# An antibody Fv against a DnaD domain, one mutation at a time

Let us begin with an aspartate. It sat on a helix of our target, a bacterial DnaD domain-containing protein, and both chains of the starting antibody Fv converged on it. Everything you will hear, structures and outcomes alike, came from a prediction model and may not reflect real binding.

The target: MFFSVEFICSVGIPLSEIAITELGEFCNTFGSELIIEAVNRAIDENAPKWRYIRSILVSWEKKRVKTINDVAALDSQFEISK

The starting Fv: VH: DVQLQESGPSLVKPSQTLSLTCSVTGDPDSVDYWSWIRKFPGNRLEYMGFVSYNGNTHYNPSLKSRISITRDTSKNQYYLDLNSVTTEDTATYYCANRSLKYWGQGTLVTVSA VL: DIVLTQSPATLSVTPGNSVSLSCRASQSVGYRLHWYQQKSHESPRLLIKYATIRMSGIPSRFSGSGSGTDFTLSINSVETEDFGMYFCQQSYNFPYTFGGGTKLEIK

The two are predicted to dock like this:
């Protein structure tokens, strides 16, 4: 949790107390690498907001993402289904 | 829809400061992270750094004490200052967002005595 | 810094044929490898993000594959509008870096 909050602050994304609590719950599910990756994806999509980051993390939880490689596998599946 | 446009001098003398402006039009609120990239003669590209909406900056260590990226949100403008230039800073300079989806048209800056 | 090595430097092709462009990273970049096209006197155009995701408006003849250190951009049935420079770029570690490019030219 500490490194995830530090990164989010370093890129200028404000977190409410509710958002910090939710982040803590996601830190029980995901390592800091995946949390930081969700933040970077939100920035890449020009939606640097907790709600969008949260939507990414919820989706990854439902799809049982455990590693960065699992994220890449989801991207490949999306491209095939197009 | 976002449009980016670089402006500034096309010729700068060695040891001076290179100053460029990026103007953002269309939908400027849809992009919160702005970067500068340059392309040297010979097709080498360099990511110079970026600034976030709240003013946080990240600079390429190769440019560390020479580079400054700043913003004026009231004008929807972002700026590059590169100090103490040499002929090796001759390049086409682009502004873009952090993920490099949106690019300006580029401006050639020549550093020559 | 992560070095991206693109090969070949120049690729001559007759329109209608298919090609593959290679990008190799000096260390793993996961999936954070992106492909750009740059035609003469134009700005770079993002084709593929995250190694495999084709951007909106990019023709389906473009595809990306690979992960870690070895990445490929494939162009199936090259069209005359495809000639130009192609660059890979990593966004895994700052500073982000680009490959040296592959020039795609008419045979």
């Amino acid at each position: 949790m500490f490194f995830s909050v530090e990164f989010i602050c370093s890129v200028g994304i404000p977190l409410s107390e509710i958002a910090i609590t939710e982040l803590g719950e996601f830190c029980n599910t995901f390592g800091s690498e995946l949390i930081i990756e969700a933040v970077n994806r939100a920035i890449d999509e020009n939606a640097p907001k907790w709600r969008y980051i949260r939507s990414i993390l919820v989706s990854w939880e439902k799809k049982r993402v455990k590693t960065i490689n699992d994220v890449a596998a989801l991207d490949s599946q999306f491209e095939i289904s197009k | 829809d976002v449009q980016l446009q670089e402006s500034g001098p096309s010729l700068v003398k060695p040891s001076q400061t290179l100053s460029l402006t990026c103007s953002v039009t269309g939908d400027p609120d849809s992009v919160d992270y702005w970067s500068w990239i340059r392309k040297f003669p010979g097709n080498r590209l360099e990511y110079m750094g970026f600034v976030s909406y709240n003013g946080n900056t990240h600079y390429n260590p190769s440019l560390k004490s020479r580079i400054s990226i700043t913003r004026d949100t009231s004008k929807n403008q972002y700026y590059l200052d590169l100090n103490s230039v040499t002929t090796e800073d001759t390049a086409t300079y682009y502004c873009a967002n952090r993920s490099l989806k949106y690019w300006g048209q580029g401006t050639l800056v020549t550093v020559s005595a | 810094d992560i070095v991206l090595t693109q090969s070949p430097a120049t690729l001559s092709v007759t329109p209608g044929n298919s090609v593959s462009l290679s990008c190799r990273a000096s260390q793993s970049v996961g999936y954070r490898l992106h492909w750009y096209q740059q035609k003469s006197h134009e700005s770079p155009r993002l084709l593929i993000k995250y190694a495999t995701i084709r951007m909106s408006g990019i023709p389906s003849r473009f595809s990306g594959s690979g992960s870690g250190t070895d990445f490929t951009l494939s162009i199936n049935s090259v069209e005359t509008e495809d000639f130009g420079m192609y660059f890979c770029q990593q966004s895994y570690n700052f500073p982000y870096t680009f490959g040296g490019g592959t020039k795609l030219e008419i045979k």

Numbering runs sequentially along each chain, without an antibody scheme. Our aspartate was D44, in an acidic stretch of the target with E37 and E45, interrupted by R41. The light chain covered that stretch and reached toward E79, while the heavy chain also met the loops around G12 and P48. Each round was judged against the current lead, the best design up to that point.

## Round 1: heavy-chain D32K

Heavy-chain D32K brought a large improvement in predicted affinity over the starting design. Both the old and the new CDR-H1 side chain packed on the target's P48, but heavy-chain D29 gained a backbone hydrogen bond to the target's N46, and contacts shifted elsewhere too. Trading negative charge for positive plausibly suited this acidic surface, although the lysine formed no salt bridge. We carried D32K forward.

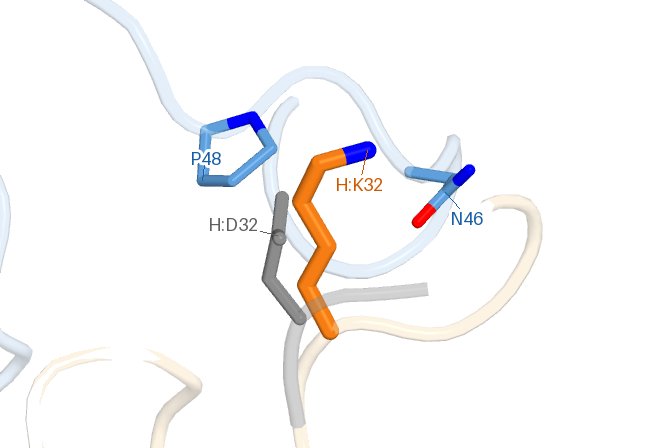
Heavy-chain D32K near N46 and P48, with the old side chain in gray, the new one in orange and target residues in blue. Each close-up shows one of several predicted models, with close polar atoms joined by dashes; some don't hold up in repeat predictions, and the text doesn't count them.

## Round 2: light-chain T52S

With light-chain T52S applied, predicted binding was maintained. Threonine and serine alike only grazed the target's S76 from CDR-L2, so the missing methyl group probably had little to do. The current lead stood.

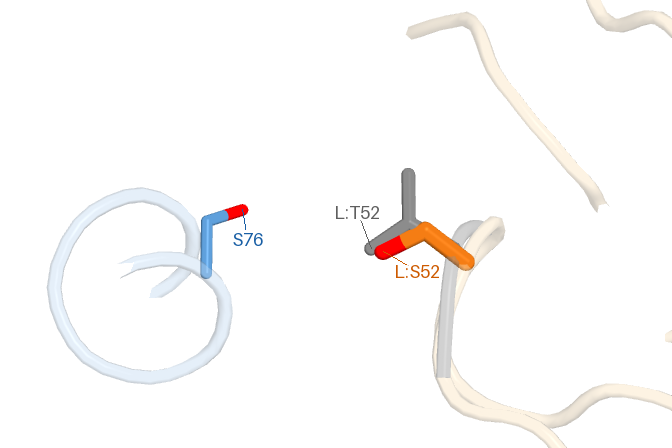
Light-chain T52S beside the target's S76.

## Round 3: light-chain Y31T

Light-chain Y31T outperformed the current lead in the predictions. The CDR-L1 tyrosine had hydrogen-bonded to the target's E37 and R41 and lain against those residues, I68, V71 and A72. Threonine kept only the bond to R41 and the packing on A72.

How could less contact help? Look at the neighbours: light-chain R32 now packed on the target's N40, light-chain I53 reached F78, and light-chain R54 regained a backbone bond to E79. Perhaps the smaller side chain let the light chain settle better. Y31T joined D32K in the current lead.

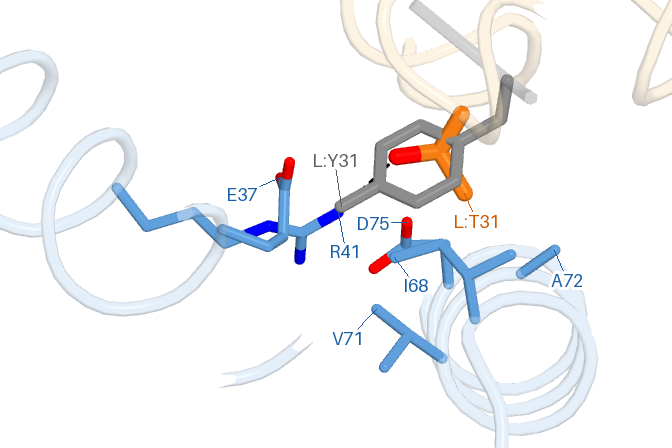
Light-chain Y31T among the target's E37, R41, I68, V71 and A72.

## Round 4: light-chain Y50R

Adding light-chain Y50R made no real difference to expected binding. This CDR-L2 position still packed on the target's R41, but exchanged a hydrogen bond to D44 for a salt bridge with D75. It also put positive charge beside R41, which lost its bond to light-chain T31. Gains and losses may have cancelled, and we kept the tyrosine.

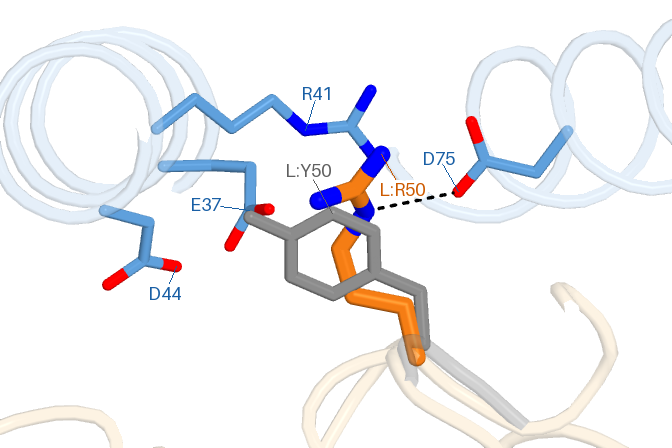
Light-chain Y50R with the target's R41, D44 and D75.

## Round 5: heavy-chain N56W

For heavy-chain N56W, predicted affinity did not depart from the current lead. The CDR-H2 asparagine had hydrogen-bonded to the target's backbone at C9 and S10, whereas tryptophan rested against C9, S10 and G12. Broad packing apparently substituted for polar bonds, and the asparagine stayed.

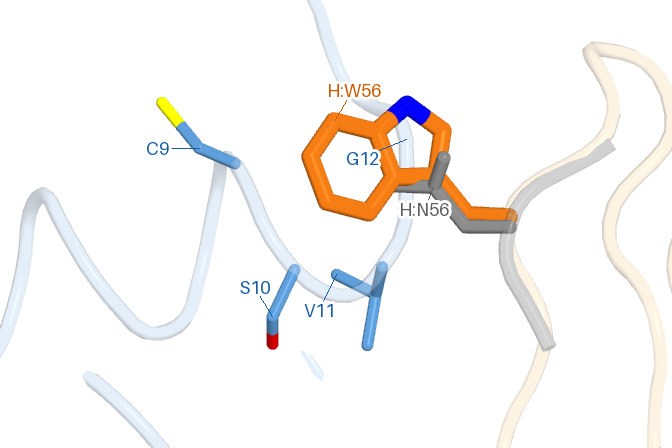
Heavy-chain N56W next to the target's C9, S10 and G12.

## Round 6: heavy-chain S30A

With heavy-chain S30A in place, modelled binding held steady. This CDR-H1 residue bonded to the target's N46 through its own backbone, which alanine did equally well. The hydroxyl seemed dispensable, but the current lead was unchanged.

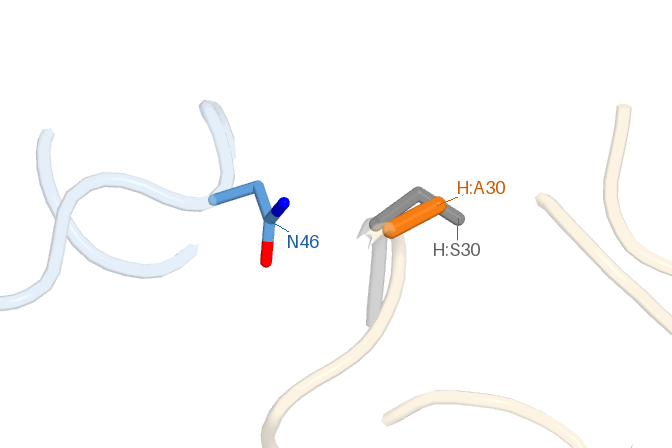
Heavy-chain S30A near the target's N46.

## Round 7: heavy-chain S30K

Heavy-chain S30K matched the current lead in predicted binding. Lysine lost serine's backbone bond and merely brushed the target's N46, while heavy-chain K32 picked up a bond to that residue's backbone, possibly compensating. Extra positive charge earned nothing here, so serine remained.

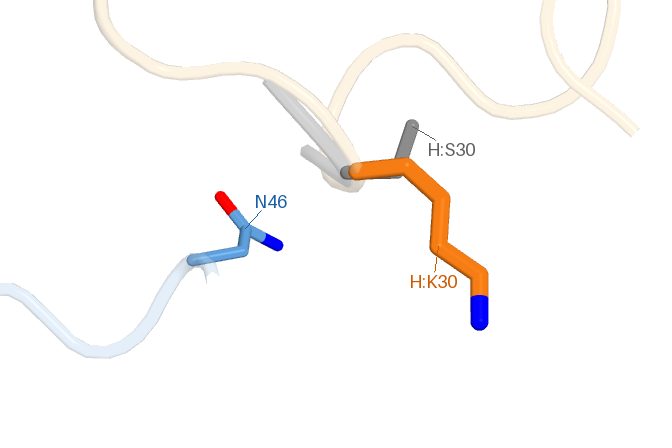
Heavy-chain S30K beside the target's N46.

## Round 8: heavy-chain R98F

Introducing heavy-chain R98F left expected binding about the same. In CDR-H3, the arginine had hydrogen-bonded to the target's N40, packed on I43 and formed a salt bridge with D44. Phenylalanine simply lay against I43 and D44. That packing may have made up the difference, especially with light-chain R32 still available to pair with D44. We retained the arginine.

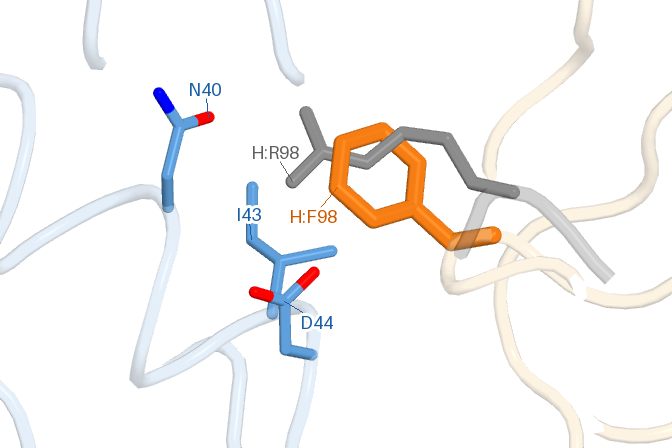
Heavy-chain R98F facing the target's N40, I43 and D44.

## Round 9: heavy-chain Y53N

Predicted affinity with heavy-chain Y53N was level with the current lead. The CDR-H2 tyrosine had packed on the target's P48, while the shorter asparagine scarcely reached V11, G12 or P48. The ring apparently contributed little, though removing it offered no reason to switch.

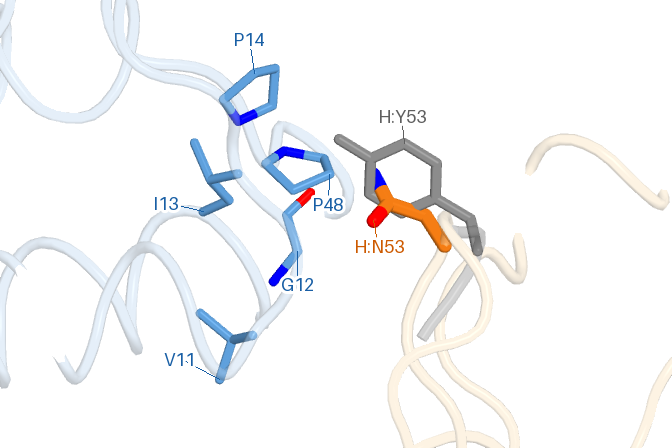
Heavy-chain Y53N near the target's V11, G12 and P48.

## Round 10: heavy-chain Y53Q

With heavy-chain Y53Q applied, computed binding was preserved. Glutamine, longer than asparagine, kept tyrosine's packing on the target's P48 and added hydrogen bonds to the backbone of G12 and P48. Such bonds may only replace those that water already supplies. The current lead kept its tyrosine.

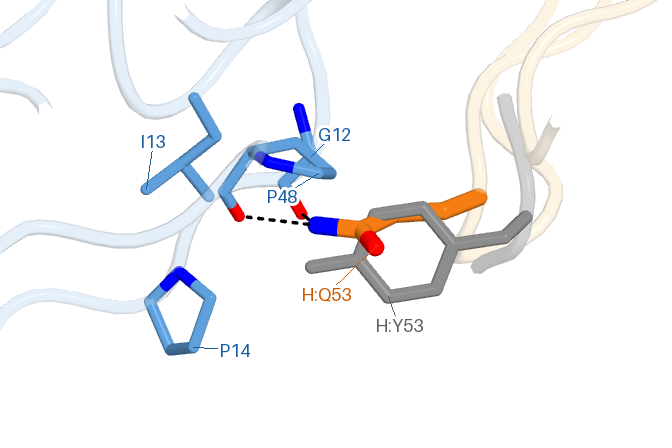
Heavy-chain Y53Q with the target's G12 and P48.

## Round 11: light-chain Y92H

Light-chain Y92H stood even with the current lead in the predictions. The CDR-L3 tyrosine had both packed on and hydrogen-bonded to the target's E33, and histidine made only glancing contact. Either that interaction mattered little or new heavy-chain bonds to the target's N46 and P48 offset its loss. We did not carry it forward.

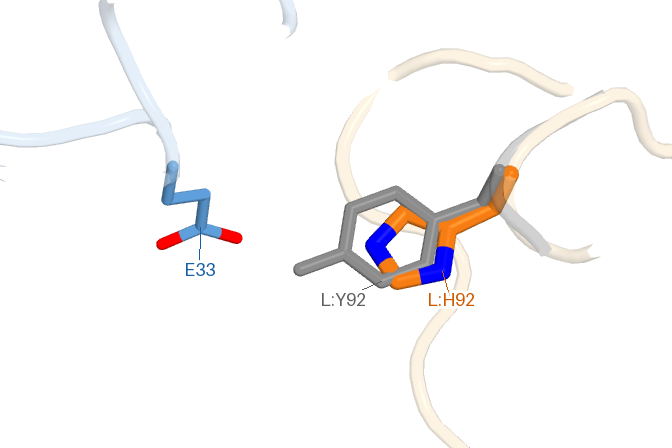
Light-chain Y92H beside the target's E33.

## Round 12: light-chain R32L

Adding light-chain R32L made expected binding far weaker. The CDR-L1 arginine had formed salt bridges with the target's E37 and D44, despite lying near the positive R41. Leucine preserved the packing on E37 and N40 but could not pair with either acid, and heavy-chain hydrogen bonds to the target's N46 also disappeared. The likeliest reading is that the charge pairing far outweighed any repulsion from R41. Arginine stayed.

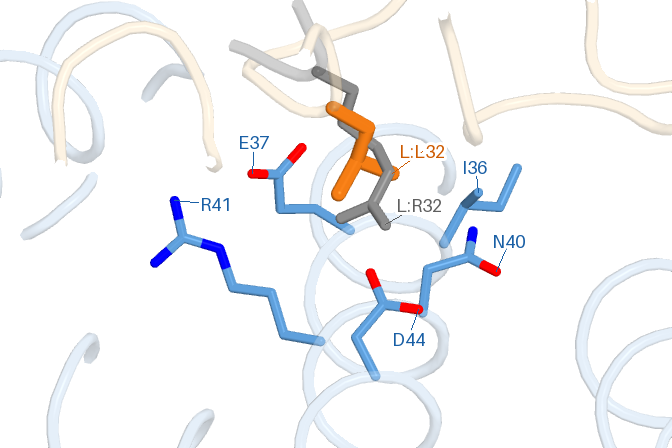
Light-chain R32L among the target's E37, N40, R41 and D44.

## Round 13: heavy-chain H58K

Heavy-chain H58K produced no appreciable shift in predicted affinity. Like the CDR-H2 histidine, lysine packed on and hydrogen-bonded to the target's S10, though no longer to its backbone. One polar partner seemingly served as well as another, and the current lead stood.

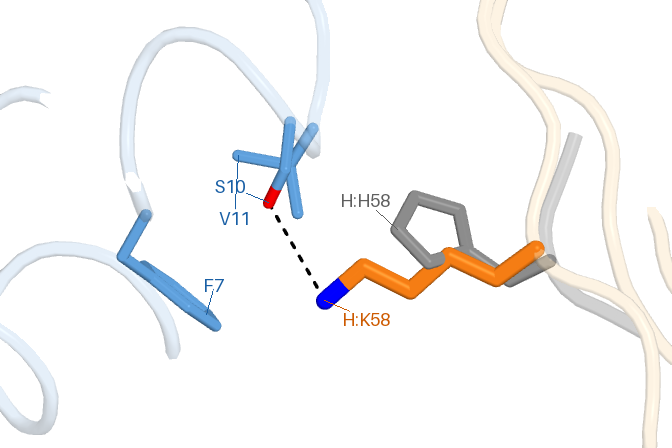
Heavy-chain H58K next to the target's S10.

## Round 14: light-chain T31K

With light-chain T31K applied, modelled binding was sharply reduced. Lysine still packed on the target's A72 but lost threonine's hydrogen bond to R41, and light-chain I53 lost its packing on F78. That bond alone hardly explains the drop, since it had vanished harmlessly with Y50R and Y92H. More likely, a long, positive side chain fitted poorly at this particular spot beside R41. We kept threonine.

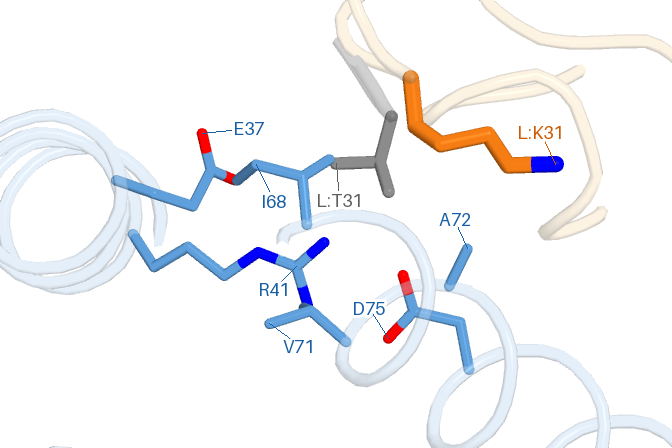
Light-chain T31K with the target's E37, R41 and A72.

## Round 15: heavy-chain S30Q

Heavy-chain S30Q was predicted to bind on a par with the current lead. Glutamine gave up serine's backbone bond and just skimmed the target's N46, whose backbone gained a bond from heavy-chain K32. As with alanine and lysine, the side chain seemed to matter little, and serine remained.

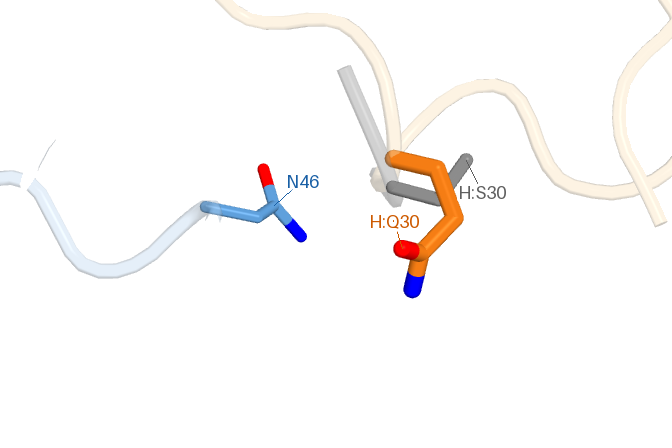
Heavy-chain S30Q near the target's N46.

## The final design

The best design overall came from round 3 and combined heavy-chain D32K with light-chain Y31T. It was predicted to bind far better than the start, and its interface was modelled with confidence.

The final Fv: VH: DVQLQESGPSLVKPSQTLSLTCSVTGDPDSVKYWSWIRKFPGNRLEYMGFVSYNGNTHYNPSLKSRISITRDTSKNQYYLDLNSVTTEDTATYYCANRSLKYWGQGTLVTVSA VL: DIVLTQSPATLSVTPGNSVSLSCRASQSVGTRLHWYQQKSHESPRLLIKYATIRMSGIPSRFSGSGSGTDFTLSINSVETEDFGMYFCQQSYNFPYTFGGGTKLEIK

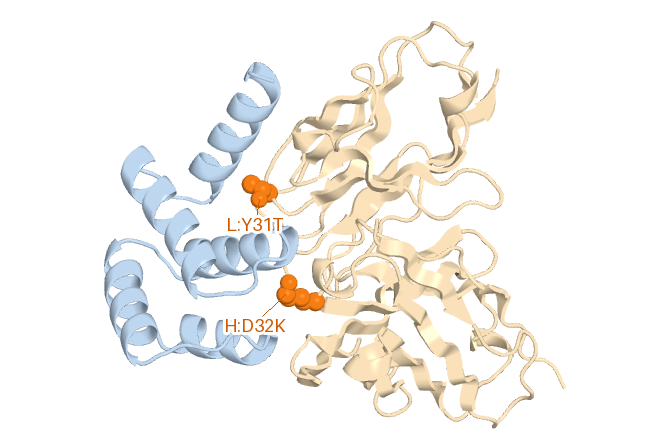
The whole final complex, with the target in pale blue, the binder in pale orange and side chains that differ from the start as orange spheres.

## What this target wants

So what should you take home? The predictions favored positive charge in specific places. They favored arginine at light-chain position 32, bridging the target's E37 and D44, and lysine over aspartate at heavy-chain position 32, where in the final model it packed on P48 and hydrogen-bonded to N46. At light-chain position 31, between the target's R41 and A72, they favored small, neutral, polar threonine over tyrosine.

Heavy-chain positions 30, 53, 56, 58 and 98 and light-chain positions 50, 52 and 92 tolerated the replacements tried, without predicted gain. Heavy-chain Y33 and light-chain K49, I53 and R54 also contacted the target but were never varied, so their importance remained open.

Above all, the predictions argued against a hydrophobic replacement for light-chain R32 and against lysine at light-chain position 31. Those adjacent positions had opposite preferences, so match each charge to the target residues it actually faces.